A tyrosine on one strand of the IS66 family insertion sequence element accessory protein TnpB, from Planctomycetota, is met by a strand and two helices of a 73-residue minibinder. TnpB is the target, and the sequence shown may be just one domain of it. Every structure and change in binding described here is computed, not measured.

Target sequence: MIGLPDNVSIYLCTEPIDFRKGFDGLTGIVNGAMGHCVTGGSLFLFVNRKRDRIKALWWETGGLTLWYRRLEQGTVELPKAQQGQSQVTIDSVELAMWIAGIPLKSASVRRKRMKIA

Starting binder: NNSLAEFALALGGPMSLRLTEGGRLYLPDGSVFQVDEETARQLKAVFENADRMSDKEIMEAIRKIIDDWEARQ

Predicted starting complex, target first:
């Protein structure tokens, strides 16, 4: 159960990235292929080629924040985007399940069947 | 409040790290440092190389950078 501000959109880049990209490189992907404004208050997620490491990028007052995590076990799903897109949109419950290694399709179905207490 | 910073902390684990572009570093043990621009550049380089480093190597590199910065204060 992971809380986000109510109006935060979460975008997962569907292309694995070279994790040598830092703030500027990731901002370039957000502004370019993903087609979003990095300062718009959304959360942007990126996965390495092995899918065992995650970077998140978001704007807060005072600048960008880069979050990094290595998974102790397993990998995260790298889903396929719709035609012509480089991202998928997920909600906070799907994000929590996805980081735990649950595929997004299964996370969505499980969320519909489970009441959030 | 549910902020993105609180969200990142809630998702944290022993191998999660957070760095702001302005040089505020959050370590897994809860330590927080606000460093200068040069030190922030060195920390950013660690994040850019982290894919090729073990957790121990990452933490040792960060600690050395912070120790050197503290010695200059």
């Amino acid at each position: 159960m992971i809380g986000l501000p109510d109006n935060v959109s979460i975008y997962l880049c569907t292309e694995p990235i070279d994790f040598r990209k830092g703030f500027d490189g990731l901002t370039g992907i957000v502004n370019g292929a993903m087609g979003h404004c990095v300062t718009g208050g959304s959360l942007f997620l990126f996965v390495n080629r092995k899918r065992d490491r995650i970077k998140a990028l978001w704007w807060e007052t005072g600048g960008l924040t880069l979050w990094y995590r290595r998974l102790e076990q397993g990998t995260v799903e790298l889903p396929k985007a719709q035609q012509g897109q480089s991202q998928v949109t997920i909600d906070s419950v799907e994000l929590a399940m996805w980081i735990a290694g649950i595929p997004l399709k299964s996370a969505s179905v499980r969320r519909k069947r489970m009441k959030i207490a | 409040n549910n902020s993105l910073a609180e969200f990142a902390l809630a998702l944290g684990g022993p191998m999660s790290l957070r760095l702001t572009e302005g040089g505020r570093l959050y370590l897994p043990d809860g330590s927080v440092f606000q460093v200068d621009e040069e030190t922030a550049r060195q920390l950013k380089a660690v994040f850019e190389n982290a894919d090729r480093m073990s957790d121990k190597e990452i933490m040792e590199a960060i600690r050395k950078i912070i120790d050197d910065w503290e010695a200059r204060q």

That tyrosine is target Y68. The binder's first strand pairs with the target strand carrying it, while helix 1 lies against a hydrophobic patch that includes target W58 and W67. Helix 2 and the following loop reach target F19, R20 and R53. Each candidate is a single mutation of the working design, the best binder so far, and is compared with it.

Q: What does D51N, in the binder's loop after helix 2, do to predicted binding?

A: It becomes much weaker. Binder D51 forms a salt bridge with target R53, hydrogen-bonds to target N48 and rests against target F19. Asparagine has nearly the same shape but no charge, which suggests that the salt bridge matters, even with the negative target D52 nearby. The candidate cannot be placed reliably on the target, so its own contacts are unknown.

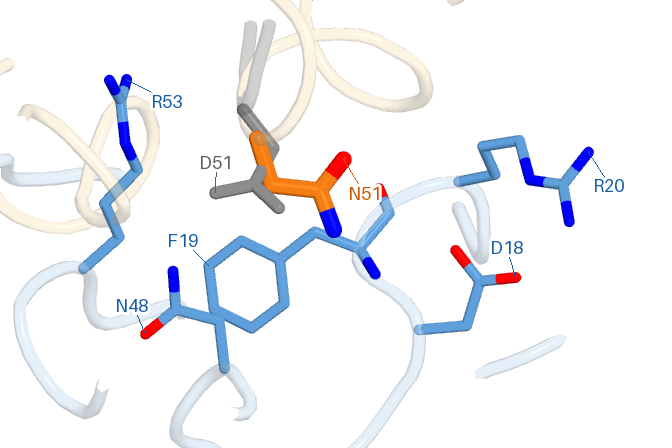
D51N overlaid on the earlier pose, with the old side chain gray, the new one orange and target residues, including F19, N48 and R53, blue. The close-ups each come from a single predicted structure, whose polar contacts are dashed; the discussion ignores those that don't recur across predictions.

Q: How does an aromatic ring fare at the same position, with D51Y?

A: Predicted binding is far weaker, and no dependable bound structure emerges. Tyrosine can hydrogen-bond, but it lacks the charge that pairs aspartate with target R53. Its bulk may be a further burden beside target F19 and N48.

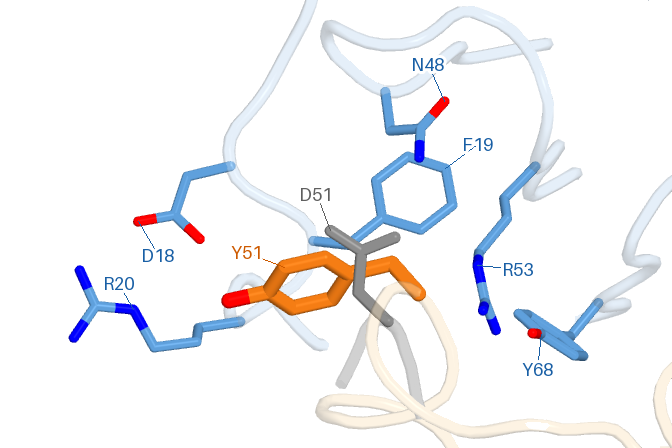
D51Y superimposed on the earlier pose, near target F19, N48, R53 and Y68.

Q: What follows when A8D places an acid in the binder's helix 1?

A: This candidate has much weaker predicted binding. The methyl group of binder A8 sits against target W58 and W67. The mutant's placement is uncertain, but a larger, charged side chain would probably be crowded by those rings and cut off from water.

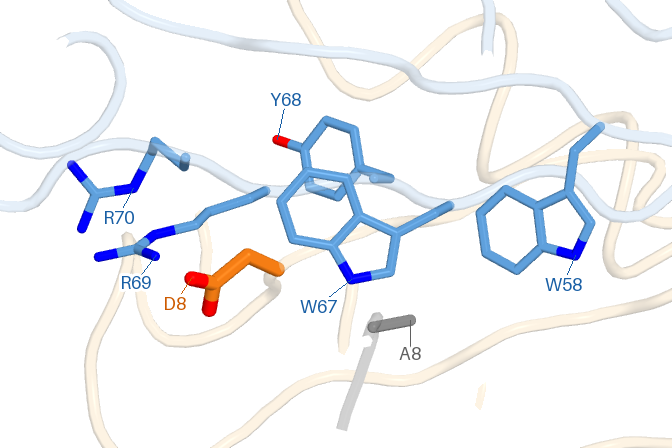
A8D laid onto the earlier pose, beside target W58 and W67.

Q: E48W puts tryptophan in the binder's helix 2. What is the result?

A: Predicted binding is weaker. Binder E48 lies along a target loop, touching R20 and G22, whereas the tryptophan version has no trustworthy pose. A large, rigid ring may fit this polar loop less well than a flexible glutamate.

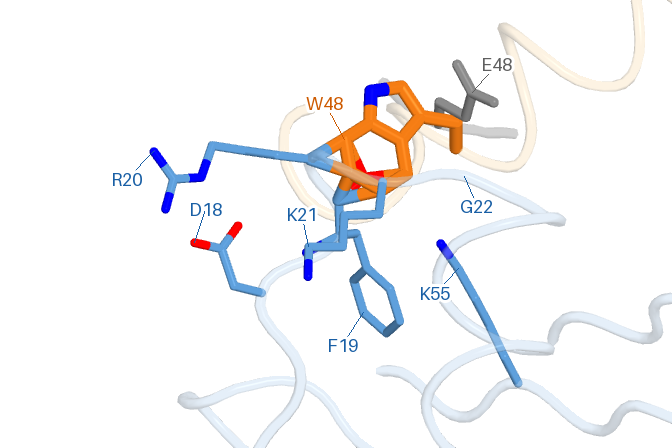
E48W beside target R20, K21 and G22.

Q: Back in helix 1, what does the binder mutation A8S do?

A: Binding is predicted to be far weaker, with no reliable arrangement of the complex. Serine adds only a hydroxyl to the alanine that touches target W58 and W67. Together with A8D, this suggests that the position needs a small, nonpolar side chain, and that even uncharged polarity is costly.

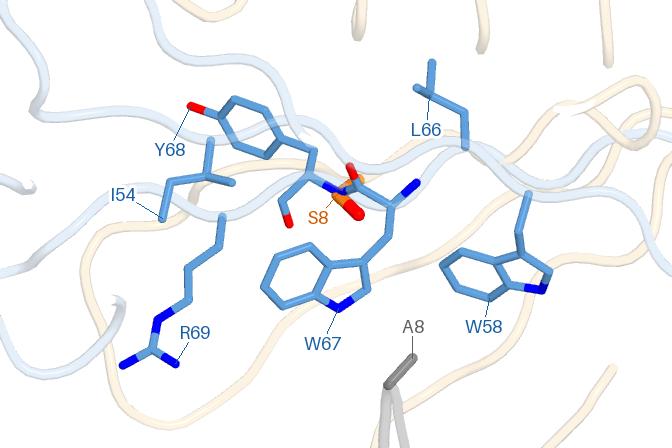
A8S overlaid on the earlier pose, with target W58, L66 and W67.

Q: What happens when D51P puts proline in the loop after the binder's helix 2?

A: Much weaker predicted binding results, and the pose is unresolved. Proline cannot reproduce aspartate's bonds to target N48 and R53, and it also restricts the backbone. Asparagine, tyrosine and proline all remove the negative charge, the simplest shared explanation for their losses.

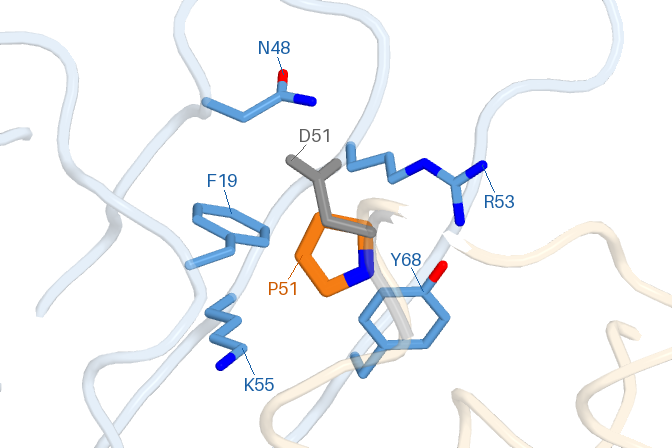
D51P set on the earlier pose, among target F19, N48 and R53.

Q: How does the binder's first strand respond to T20W?

A: Predicted binding is far weaker. Binder T20 only grazes target F23, L64 and T65, and the candidate has no credible pose, so contacts do not explain the size of the loss. Tryptophan may crowd the paired strands, or threonine's preference for strand geometry may be missed.

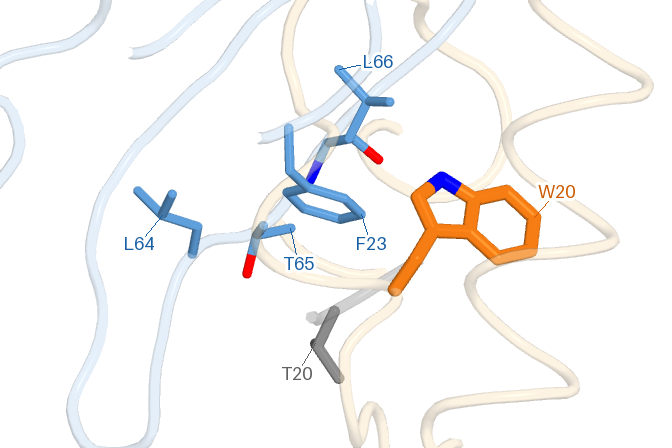
T20W superimposed on the earlier pose, near target F23, L64 and T65.

Q: What is the effect of L11P, at the end of the binder's helix 1?

A: It makes predicted binding much weaker, and the starting binder remains the working design. Binder L11 touches target I2 and I99, and its backbone hydrogen-bonds to target R69. The candidate cannot be positioned with confidence. Proline has less hydrophobic reach and no amide hydrogen, so it plausibly both loses packing and distorts the helix.

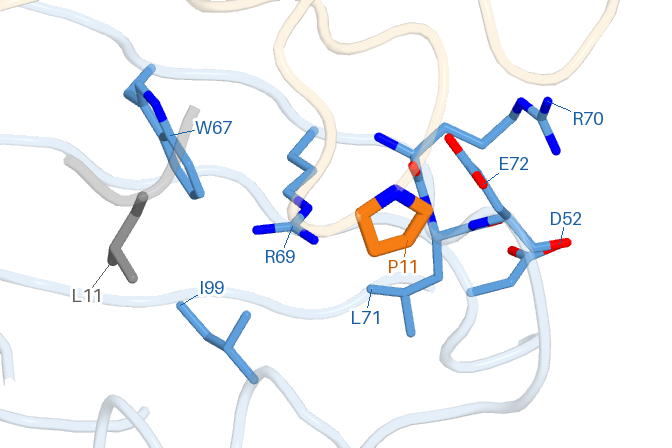
L11P laid onto the earlier pose, with target W67, R69 and I99.

Q: And what is the effect of S3P, at the beginning of that helix?

A: Predicted binding is much stronger, and this candidate becomes the working design. Binder S3 has no lasting contact with the target, while P3 rests against target P5. Proline is often comfortable in a helix's first turn, where no amide hydrogen is needed for helical bonding. It may therefore steady the helix start as well as add nonpolar contact.

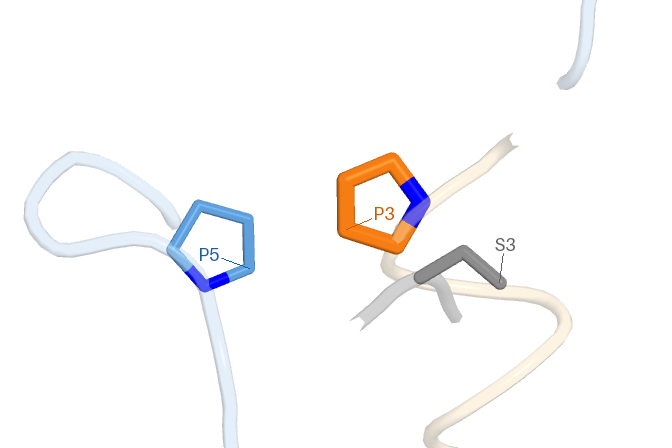
S3P next to target P5.

Q: With P3 in place, how does E48S in the binder's helix 2 compare?

A: Predicted binding is about the same, and the mutation is not kept. Serine still touches target R20 and gains a hydrogen bond to its backbone, but gives up target G22. Nearby, binder D51 loses its bonds to target N48 and R53, along with its unfavorable closeness to target D52. These changes may cancel, which also suggests that the D51 salt bridge is not indispensable in every setting.

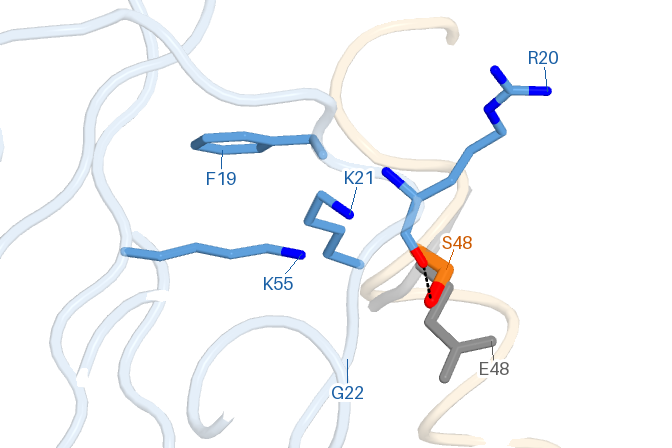
E48S with target R20, K21 and G22.

Q: What does M15L do in the loop leading into the binder's first strand?

A: It gives weaker predicted binding. Methionine and leucine make the same backbone hydrogen bond with target R70, so the contacts leave the difference unexplained. Perhaps the unbranched methionine adapts better to the surface there.

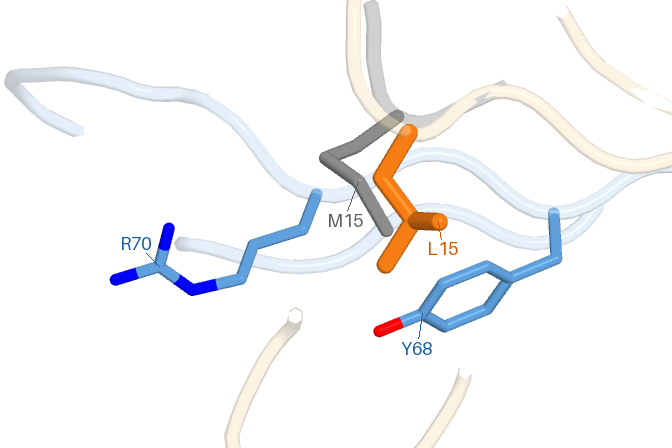
M15L near target Y68 and R70.

Q: E48D shortens the acid in the binder's helix 2 by one carbon. How does it fare?

A: The prediction is for weaker binding. Aspartate keeps contact with target R20 and gains a backbone hydrogen bond to it, while binder L4 picks up target L43. Contact with target G22 disappears, but serine loses that too without a net penalty. Neither charge nor length alone explains this position; possibly a carboxylate held close to the backbone suits the helix poorly.

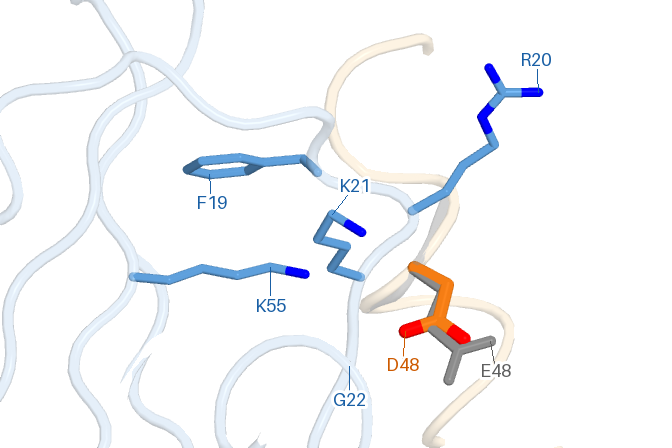
E48D alongside target F19, R20 and G22.

Q: What comes of enlarging a side chain in the binder's first strand with L17W?

A: Predicted binding is weaker, so leucine stays. Both residues lie against target Y68 and pair with its backbone. The contacts offer no clear cause, though the larger ring finds no new partner and may be harder to accommodate within the binder.

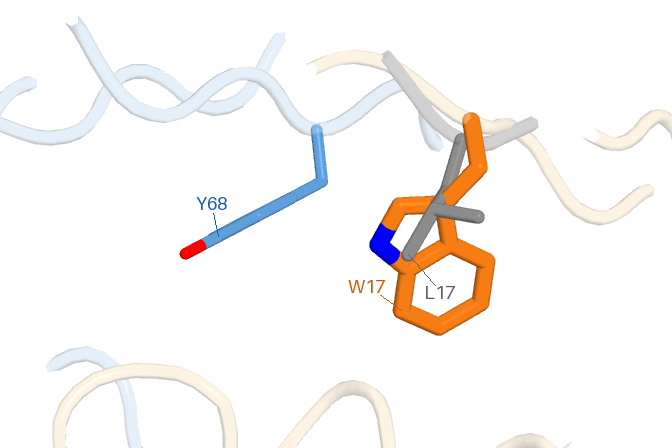
L17W beside target Y68.

Q: One position further along the strand, what does R18V do?

A: Binding is predicted to be stronger, and R18V joins S3P in the working design. Binder R18 touches target W58 and T65, whereas valine sits against target W67. Helix 1 also gains contacts: binder P3 meets target E60, and binder L4 touches target P5 and makes a backbone hydrogen bond to target E60. Valine favors strands, and its compact nonpolar shape probably suits this aromatic patch better than a long, charged arginine.

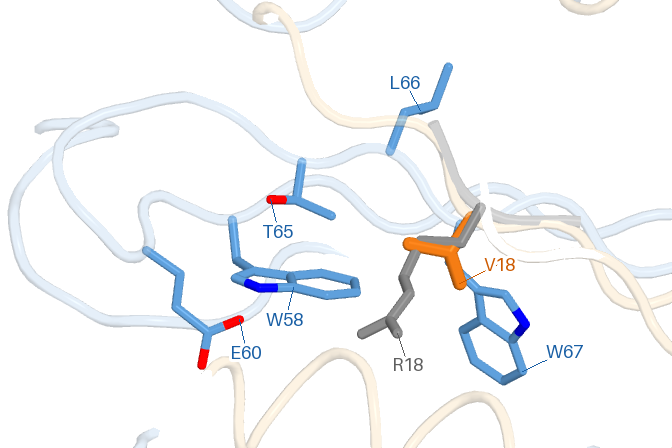
R18V among target W58, E60, T65 and W67.

Q: A50E adds an acid at the end of the binder's helix 2. What is the outcome?

A: Predicted binding is far weaker. Binder A50 touches target Y68 and makes a backbone hydrogen bond to target R53. Glutamate keeps both, adding salt bridges to target R53 and K55 and a hydrogen bond to target Y68. Elsewhere, binder E21 gains a hydrogen bond to the backbone of target L64, and binder L4 loses its bond to target E60. These mostly attractive changes do not account for the result. The cost of stripping water from a carboxylate in a tight space may outweigh them.

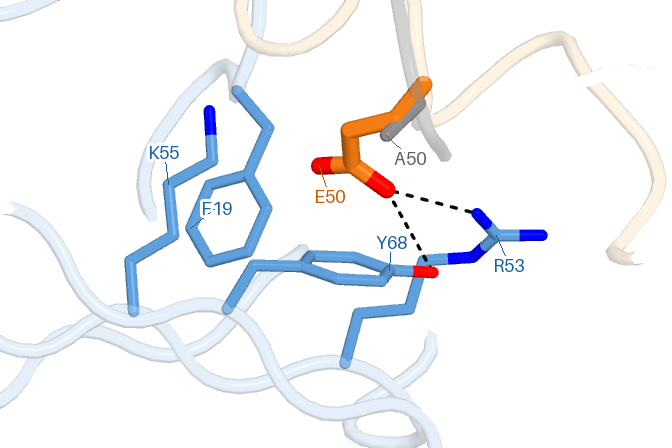
A50E with target R53, K55 and Y68.

Q: How does L11P in helix 1 behave in a binder that now carries P3 and V18?

A: It leaves predicted binding weaker. In this working design, L11 touches target L95, A96 and I99, while proline holds no steady contact. The binder gains contacts with target L43, A96 and R69 elsewhere, but its P3 and L4 lose those with target E60 and P5. The losses in both backgrounds suggest that leucine's reach and helical backbone are useful here.

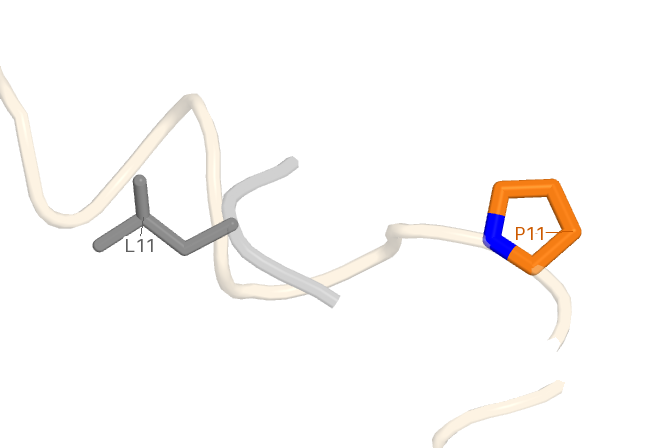
L11P with the old binder laid onto the new pose and no target residue near enough to draw.

Q: What does A40L, within the binder's helix 2, change?

A: Predicted binding becomes stronger, and the mutation is kept. Neither alanine nor leucine has a steady target contact, so the effect is presumably indirect, perhaps through better packing of the binder itself. Binder N2 gains a hydrogen bond to target T65, and binder P3 and L4 meet target W58 and L43, respectively. In exchange, binder L4 lets go of target P5 and E60, and binder F7 of target G3.

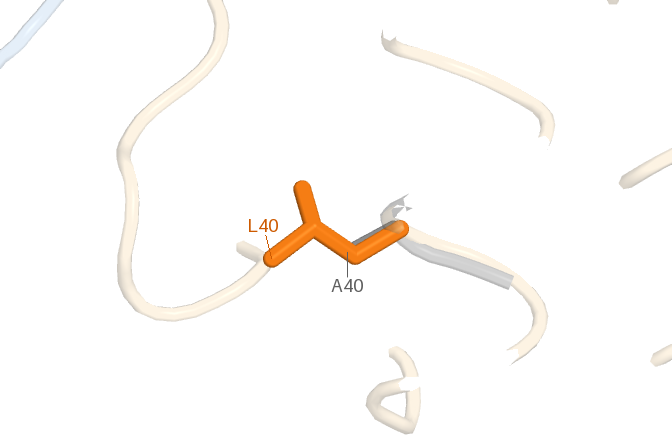
A40L, with no target residue close enough to be shown.

The best design overall carries S3P, R18V and A40L. Its predicted binding is much stronger than that of the starting binder, and its interface is modelled with confidence.

Final binder: NNPLAEFALALGGPMSLVLTEGGRLYLPDGSVFQVDEETLRQLKAVFENADRMSDKEIMEAIRKIIDDWEARQ

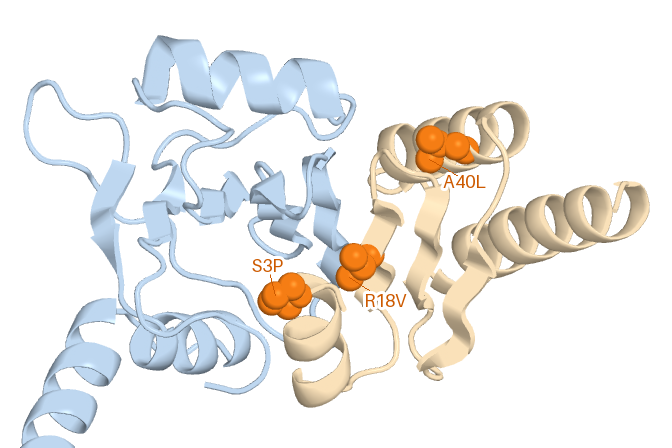
The whole final complex, with the target pale blue, the binder pale orange and the side chains that differ from the start as orange spheres.

The predictions favor a binder that pairs with the target's strand, using the backbones of binder M15, L17, L19 and E21 against target R70, Y68, L66 and L64. Along this stretch of the binder, they prefer methionine to leucine at 15, valine to arginine at 18, and the original leucine and threonine to tryptophan at 17 and 20.

Over the patch formed by target W58, W67, L95 and I99, they favor a nonpolar helix face: binder L4, F7 and L11, with a small alanine at 8. Proline suits the start of that helix at position 3, and leucine at binder position 40 helps without steadily touching the target.

At the other end of the site, binder F47, A50 and I58 gather around target Y68, while binder D51 and D55 pair with target R53 and R70. Here the predictions favor aspartate at 51, alanine at 50, and glutamate or serine at 48. They argue against polar side chains at binder position 8, proline at 11, tryptophan or aspartate at 48, neutral replacements at 51, and glutamate at 50, however appealing its modelled salt bridges look.